# Shaping a nanobody against a CsbD family protein

The target is a CsbD family protein from *Kribbella flavida*, possibly one domain of it. The site is mostly helical and joins stretches near both ends of the chain, mixing charged side chains with hydrophobic patches.

Target sequence: MGSWGDRRKERKLIEAIEEAGSQKQKWEGAQKAAREAHGLPGRMTAIKGAADGINRAGRAEKAATKKLEKFYRKQAEKDR

Starting nanobody: QVQLVESGGGSVQAGGSLRLSCAASGVTSSVFTMGWFRQAPGKQREFVAAILLITDSTYYADSVKGRFTITRDNAKNTMYLQMDSLKPEDTAVYYCNAREYTRSRGLYDYWGQGTQVTVSS

This is the structural model for those sequences.
Amino acid sequence: MGSWGDRRKERKLIEAIEEAGSQKQKWEGAQKAAREAHGLPGRMTAIKGAADGINRAGRAEKAATKKLEKFYRKQAEKDR
Amino acid sequence: QVQLVESGGGSVQAGGSLRLSCAASGVTSSVFTMGWFRQAPGKQREFVAAILLITDSTYYADSVKGRFTITRDNAKNTMYLQMDSLKPEDTAVYYCNAREYTRSRGLYDYWGQGTQVTVSS
Repeated sequence: MGSWGDRRKERKLIEAIEEAGSQKQKWEGAQKAAREAHGLPGRMTAIKGAADGINRAGRAEKAATKKLEKFYRKQAEKDR
Repeated sequence: QVQLVESGGGSVQAGGSLRLSCAASGVTSSVFTMGWFRQAPGKQREFVAAILLITDSTYYADSVKGRFTITRDNAKNTMYLQMDSLKPEDTAVYYCNAREYTRSRGLYDYWGQGTQVTVSS
């Protein structure tokens, strides 16, 4: 079957996007659990820590997505 | 399982237009890219156009830029290739393609059966 581009590099870029999305989901769950833990010590610190995790994973996801876009742009230029 | 069915091929004079359709079923969030490839007799299959589904960014082979447009209708699960200013060099069997990633399987390509496009001078 026909292919365009370096499939090993494509796979690694897609894997990075998937991993970042999975980490974002984990932090979103942790934030929800922390918000529901009314009255427990450290609740607000846990909410903030989870928010920071969401933001880090979100940035990683966007960065990996931009790398994948660049990869496809370069492949399109080469597969004339 | 993803299934892809192309339609809309045919014969047309140089300078004419055609619109190809790719009806897709079984497309899940694991599919990252959909696109079009083509194969002329005696040649290897070559890239034509693609959409990265995460961002809806589009990509075109240099030989078709400005002449071909790839679009997707999510409500109908259908991808289109509008082909304008057709040249005899565009004569080929056109295949739609979907690329899926899962952790258990890695990358996997799905292909349609192809639709013939013939451009006469």

Every structure and binding outcome here comes from prediction; none has been measured. Numbering runs sequentially along each chain and follows no antibody scheme. Each mutant is built from and compared with the template, the best design so far, and a change is carried forward only if it improves on that template.

## CDR1, CDR2 and the base of CDR3

Problem: Is the F32Q mutant predicted to be a weaker or stronger partner for the target?

Solution: Much weaker, it appears. In CDR1, F32 rests against the target's I14 and E18, whereas the glutamine mutant cannot be placed reliably. A polar amide is probably a poor substitute for a ring covering hydrophobic surface.

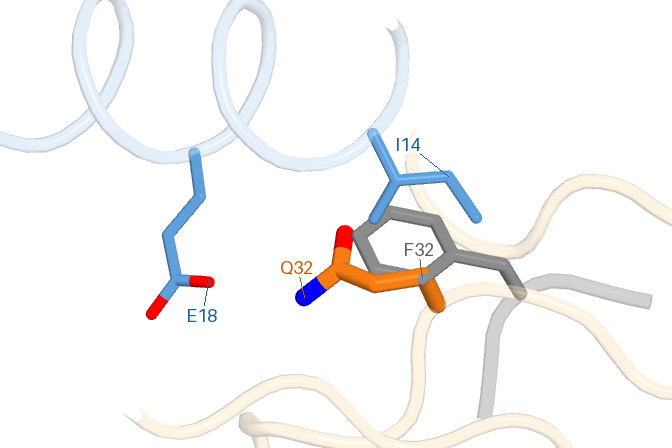
F32Q beside target I14 and E18, with the old side chain in gray, the new one in orange and target residues in blue. Only one of the repeated predictions is pictured each time, with dashes for its possible hydrogen bonds; the text goes by what most predictions agree on, which may be fewer bonds.

Problem: Say what A50L does to the modelled interaction with the target.

Solution: It tightens the predicted interaction, and L50 enters the template. Alanine at this CDR2 position touches only target W4, while leucine reaches Y72 as well, plausibly filling space between the two rings. Nearby, binder T33 trades its hydrogen bond to Y72 for packing, and binder L107 gains a backbone hydrogen bond to target R7.

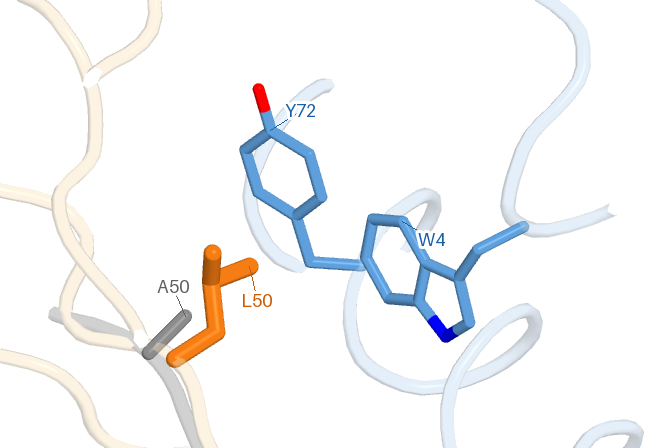
A50L with target W4 and Y72.

Problem: Is D109W expected to increase the binder's affinity for the target?

Solution: No; a decrease is expected. D109 in CDR3 forms a salt bridge with target R7. Tryptophan lies against target W4 instead, and binder L107 loses its hydrogen bond to R7 and its contact with target E10. The new packing apparently does not repay these losses.

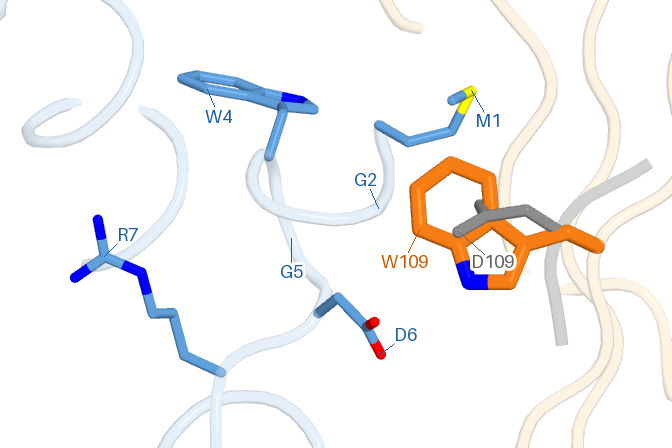
D109W near the target's N-terminal residues, including W4 and R7.

Problem: True or false: I54T would cost the binder some of its predicted binding.

Solution: True, and the computed loss is large. I54 in CDR2 only grazes target I17 and T65, yet threonine leaves no dependable binding arrangement. Such light contacts do not explain so large an effect.

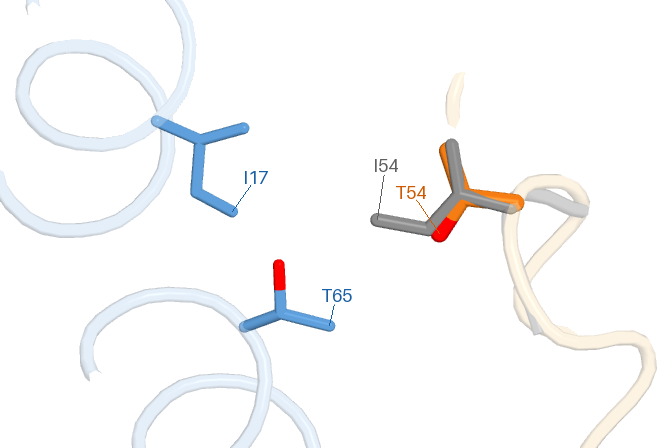
I54T beside target I17 and T65.

Problem: Does D109N make a weaker or stronger partner in the model?

Solution: Weaker, it appears. Asparagine keeps aspartate's shape without its charge, and the salt bridge to target R7 fades to a glancing touch. Binder L107 also loses its hold on R7. Together with the tryptophan mutant, this suggests that the negative charge matters.

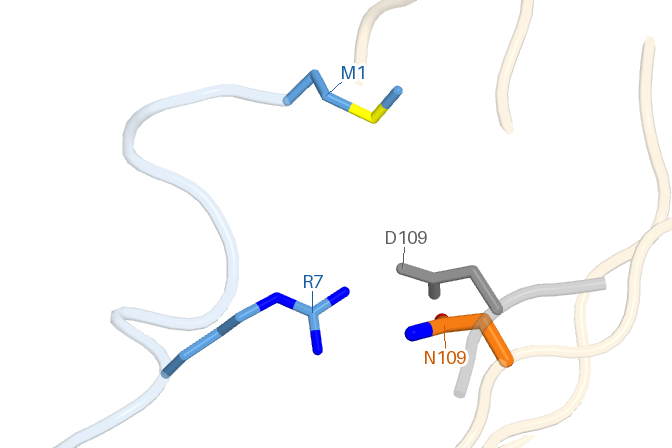
D109N with target M1 and R7.

Problem: Say what S57R does to the interaction.

Solution: It is predicted to loosen it. S57 in CDR2 hydrogen-bonds to target E69. Arginine lies against that glutamate without forming a salt bridge, so a short, well-placed hydroxyl seems more useful here than an opposite charge.

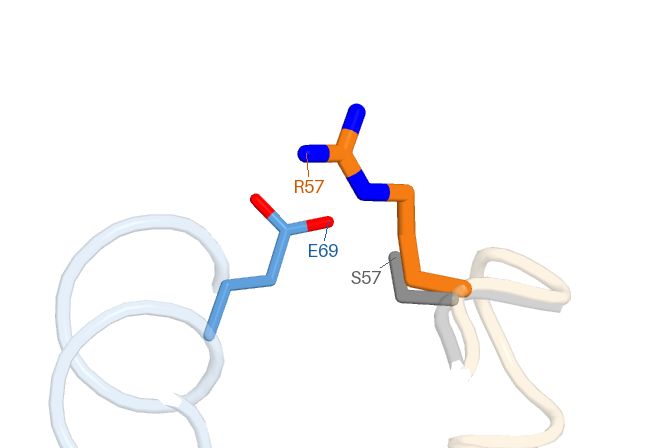
S57R next to target E69.

Problem: Is I54R expected to raise affinity for the target?

Solution: Yes, an increase is expected, and R54 joins L50 in the template. Where isoleucine brushes target I17 and T65, arginine packs against both and forms a salt bridge with target E61. Its length and charged tip probably supply a reach that isoleucine and threonine lack. Elsewhere, binder D62 gains packing with target R80, while binder L52 loses contact with target Y72.

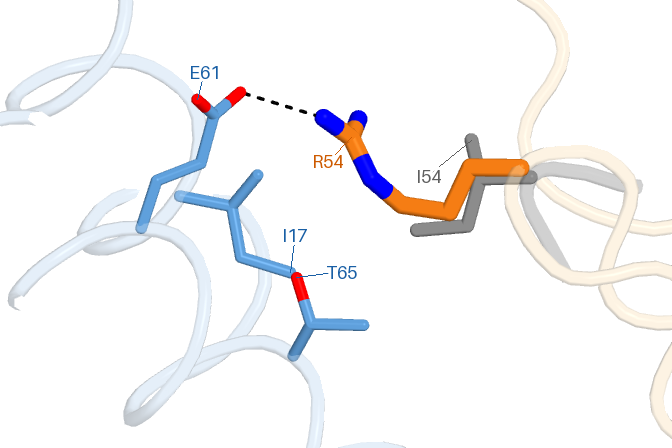
I54R among target I17, E61 and T65.

Problem: True or false: L52S would cost the binder some binding.

Solution: True; a large loss is predicted. L52 in CDR2 meets target L68, and with serine the model finds no convincing way to dock. The small polar side chain probably leaves that hydrophobic patch uncovered.

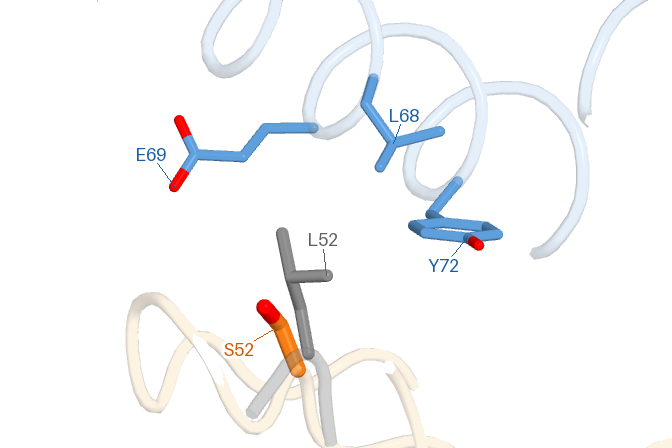
L52S laid onto the template's pose, with target L68, E69 and Y72.

## CDR3 and CDR2 along the helices

Problem: Is the G106W mutant modelled as a weaker or stronger partner?

Solution: Weaker, it appears. G106 in CDR3 hardly reaches target R11, whereas tryptophan packs against it. Binder F37 also gains contact with target M1, while binder D62 loses packing with target R80. These contacts do not clearly explain the decline; the loop may need glycine's flexibility.

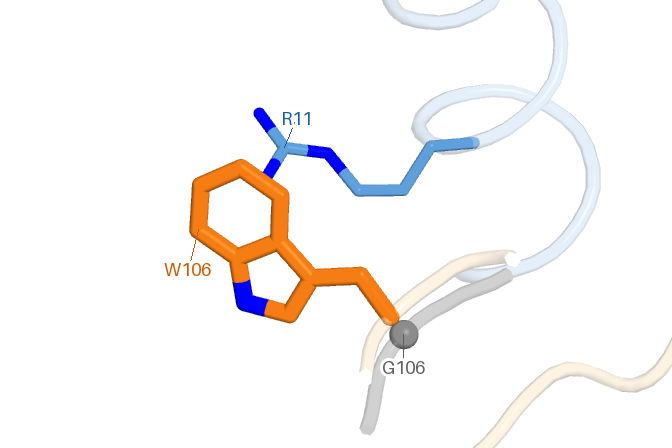
G106W beside target R11.

Problem: What does L52F do to the interaction with the target?

Solution: It greatly loosens the modelled interaction. Phenylalanine keeps leucine's contact with target L68 and adds E69 and Y72. However, binder L50, R99 and W111 lose their packing with target W4, E10 and M1, respectively. The larger ring may gain local contact at the expense of the wider fit.

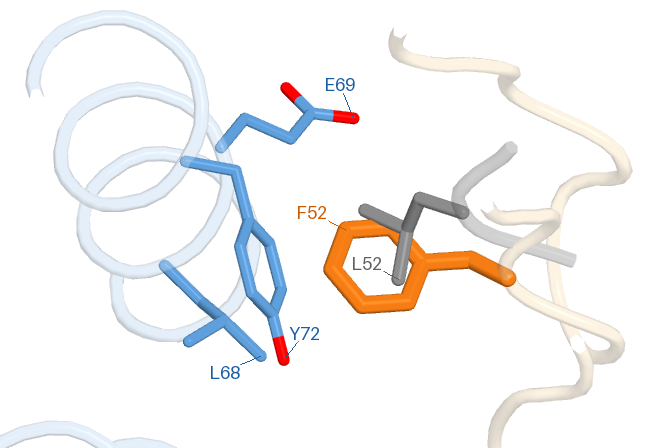
L52F with target L68, E69 and Y72.

Problem: Is Y101K expected to increase affinity?

Solution: No; a large decrease is expected. Y101 in CDR3 spreads over target I14, E15 and E18 and hydrogen-bonds to E15. Lysine touches target R11 and forms a salt bridge with E15, but gives up I14 and E18, and the binder docks differently. A charge pair seems unable to replace the broad aromatic surface.

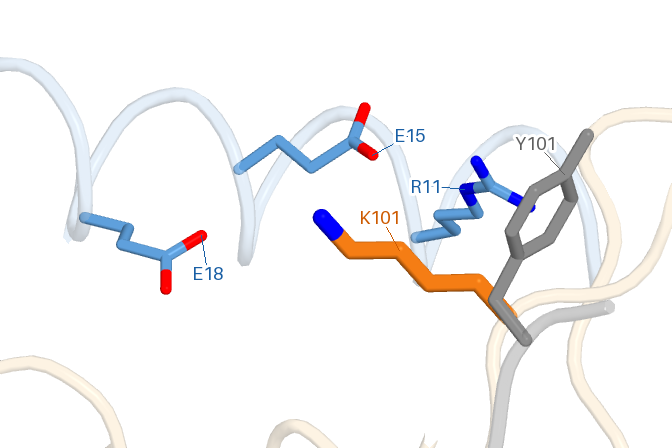
Y101K with target R11, E15 and E18, the template laid onto the mutant's pose.

Problem: True or false: R54P would reduce binding to the target.

Solution: True, much of the predicted binding is lost. Arginine's contacts with target I17, T65 and E61 vanish, and proline makes no lasting contact in their place. Binder L50 also parts from target W4. Like threonine, proline may be too short, and it could also distort the loop.

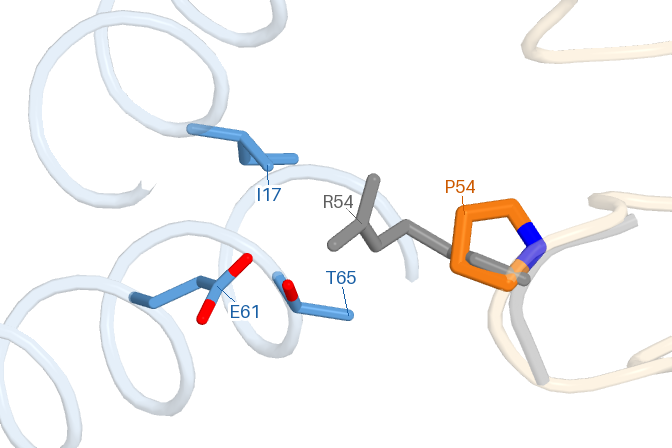
R54P near target I17, E61 and T65.

Problem: Is the L107E mutant a weaker or stronger partner?

Solution: Far weaker, by prediction. L107 in CDR3 lies across target R7, E10 and R11, with a backbone hydrogen bond to R7. Glutamate yields no trustworthy complex. Leucine probably suits the carbon stems of these charged residues, whereas an acid may be repelled by E10.

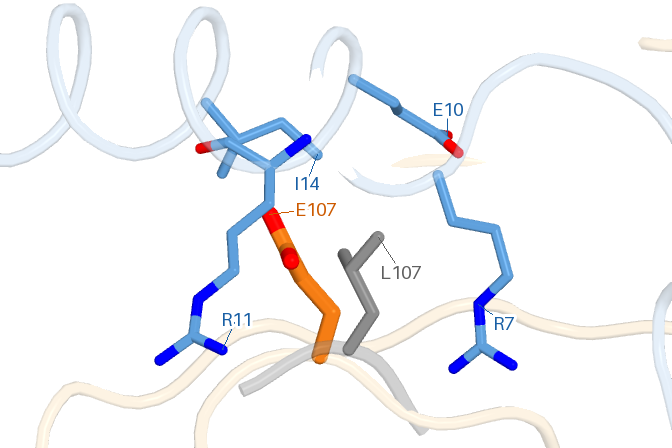
L107E laid onto the template's pose, with target R7, E10, R11 and I14.

Problem: Say what L107F does to the interaction.

Solution: It loosens the computed interaction. Phenylalanine still packs against target R7, E10 and R11 and adds I14, but the backbone hydrogen bond is gone. Binder Y101 and R103 gain contacts, while binder F37 and R99 lose packing with target W4 and E10. The ring is tolerated better than glutamate, though leucine's shape seems to fit best.

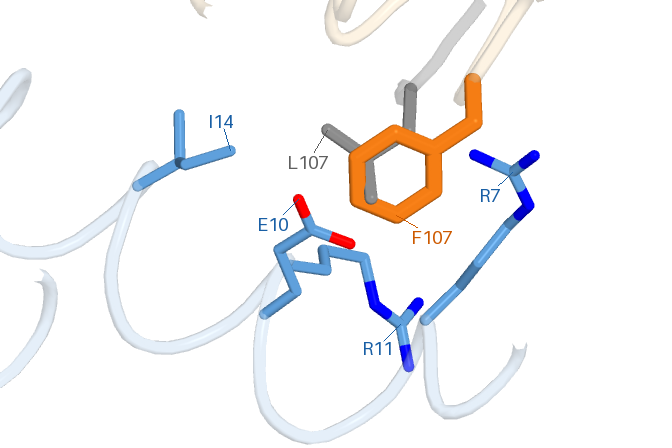
L107F against target R7, E10, R11 and I14.

Problem: Should R99E be expected to raise the binder's affinity?

Solution: No; a steep fall is expected. R99 in CDR3 forms a salt bridge with target E10 despite lying near the like-charged target R7. With glutamate, the binder has no reliable placement. Replacing attraction to E10 with repulsion probably outweighs any benefit near R7.

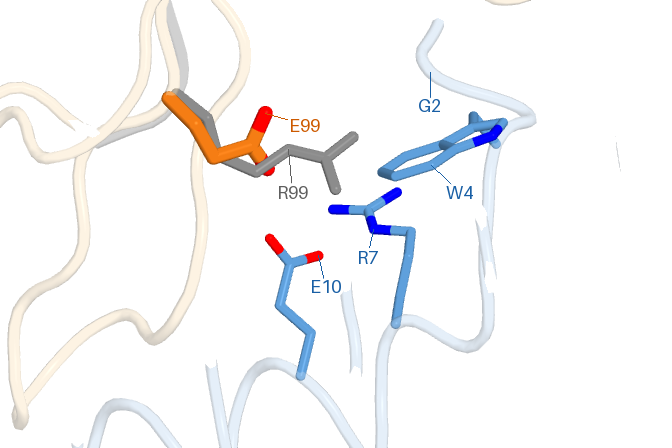
R99E laid onto the template's pose, with target G2, W4, R7 and E10.

Problem: True or false: D109K would cost the binder some of its binding.

Solution: True, and the predicted cost is heavy. In this template's model, D109 only skims target G2, and lysine finds no steady partner. The binder shifts, its R99 losing packing with target E10 and its L107 losing the hydrogen bond to target R7. A positive charge is plausibly unwelcome near R7, which pairs with D109 in earlier models.

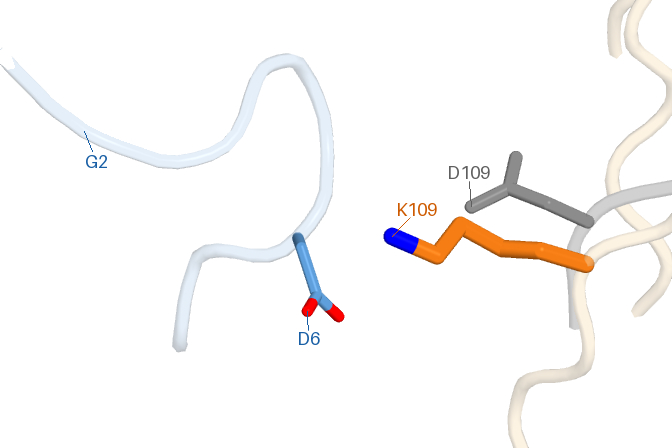
D109K near target G2 and D6.

## The surface around target L68

Problem: Is the F32W mutant predicted to be a weaker or stronger partner?

Solution: Stronger, it appears, and W32 enters the template. Phenylalanine here touches target I14, I17 and E18; tryptophan keeps these and extends to L68. Binder Y101 gains target R11, although binder R54 and R99 lose packing with target I17 and E10. The larger ring probably helps by spanning hydrophobic residues from both helical stretches, a job ill suited to glutamine.

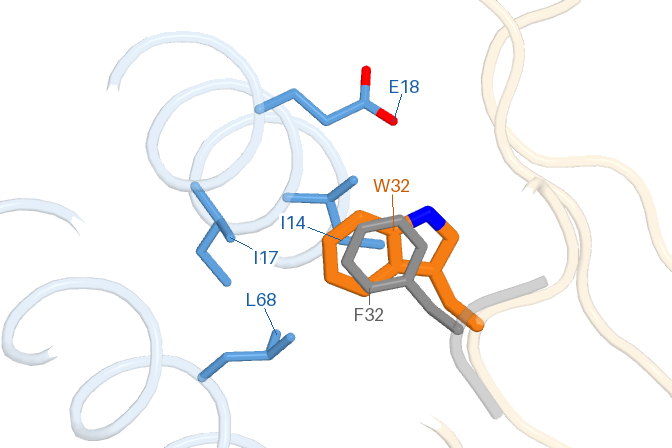
F32W with target I14, I17, E18 and L68.

Problem: Say what L52I does to the interaction with the target.

Solution: It sharply loosens the predicted interaction. In this template, leucine contacts target L68 and Y72. Isoleucine keeps Y72 but exchanges L68 for E69. Since serine and phenylalanine also fare poorly, the position seems to depend on leucine's particular size and branching.

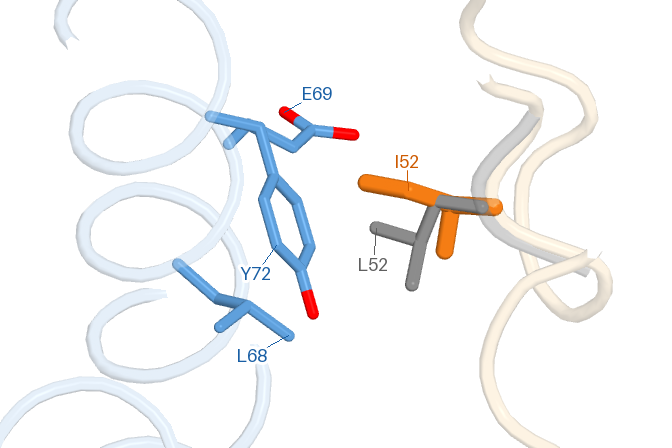
L52I beside target L68, E69 and Y72.

## The whole interface

The best design combines A50L, I54R and F32W, and is predicted to bind far better than the starting nanobody.

Final sequence: QVQLVESGGGSVQAGGSLRLSCAASGVTSSVWTMGWFRQAPGKQREFVALILLRTDSTYYADSVKGRFTITRDNAKNTMYLQMDSLKPEDTAVYYCNAREYTRSRGLYDYWGQGTQVTVSS

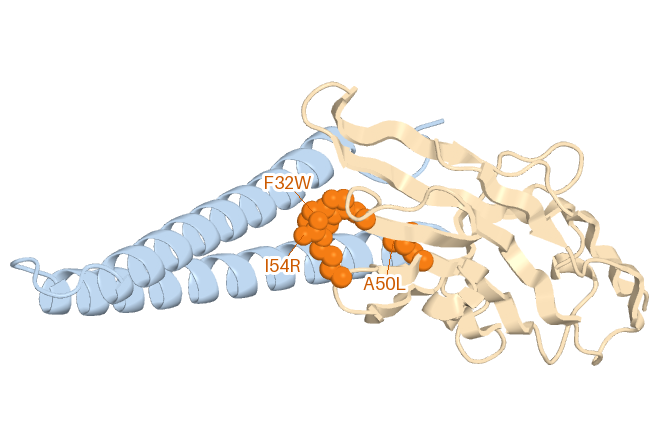
The final complex, with the target in pale blue, the binder in pale orange and the side chains that differ from the start as orange spheres.

The predictions favor well-fitted cover for the target's hydrophobic patches. On the binder, that means tryptophan at 32 spanning target I14, I17 and L68, leucine at 50 against W4 and Y72, and leucine at 52 on L68 and Y72. In CDR3, they favor keeping Y101 and L107 along the target helix that runs through R7 and E18.

Among polar residues, they favor binder R99 opposite target E10, binder D109 near target R7, and the small hydroxyl of binder S57 at target E69. Arginine is the best residue tried at binder position 54, though its contacts do not persist in the final model.

They disfavor polar replacements at binder positions 32, 52 and 107, lysine at 101, short side chains at 54, charge reversal at 99 and loss of the acid at 109. Extra bulk at 52, 57, 106 or 107 also lowers predicted binding, even where it adds local contacts.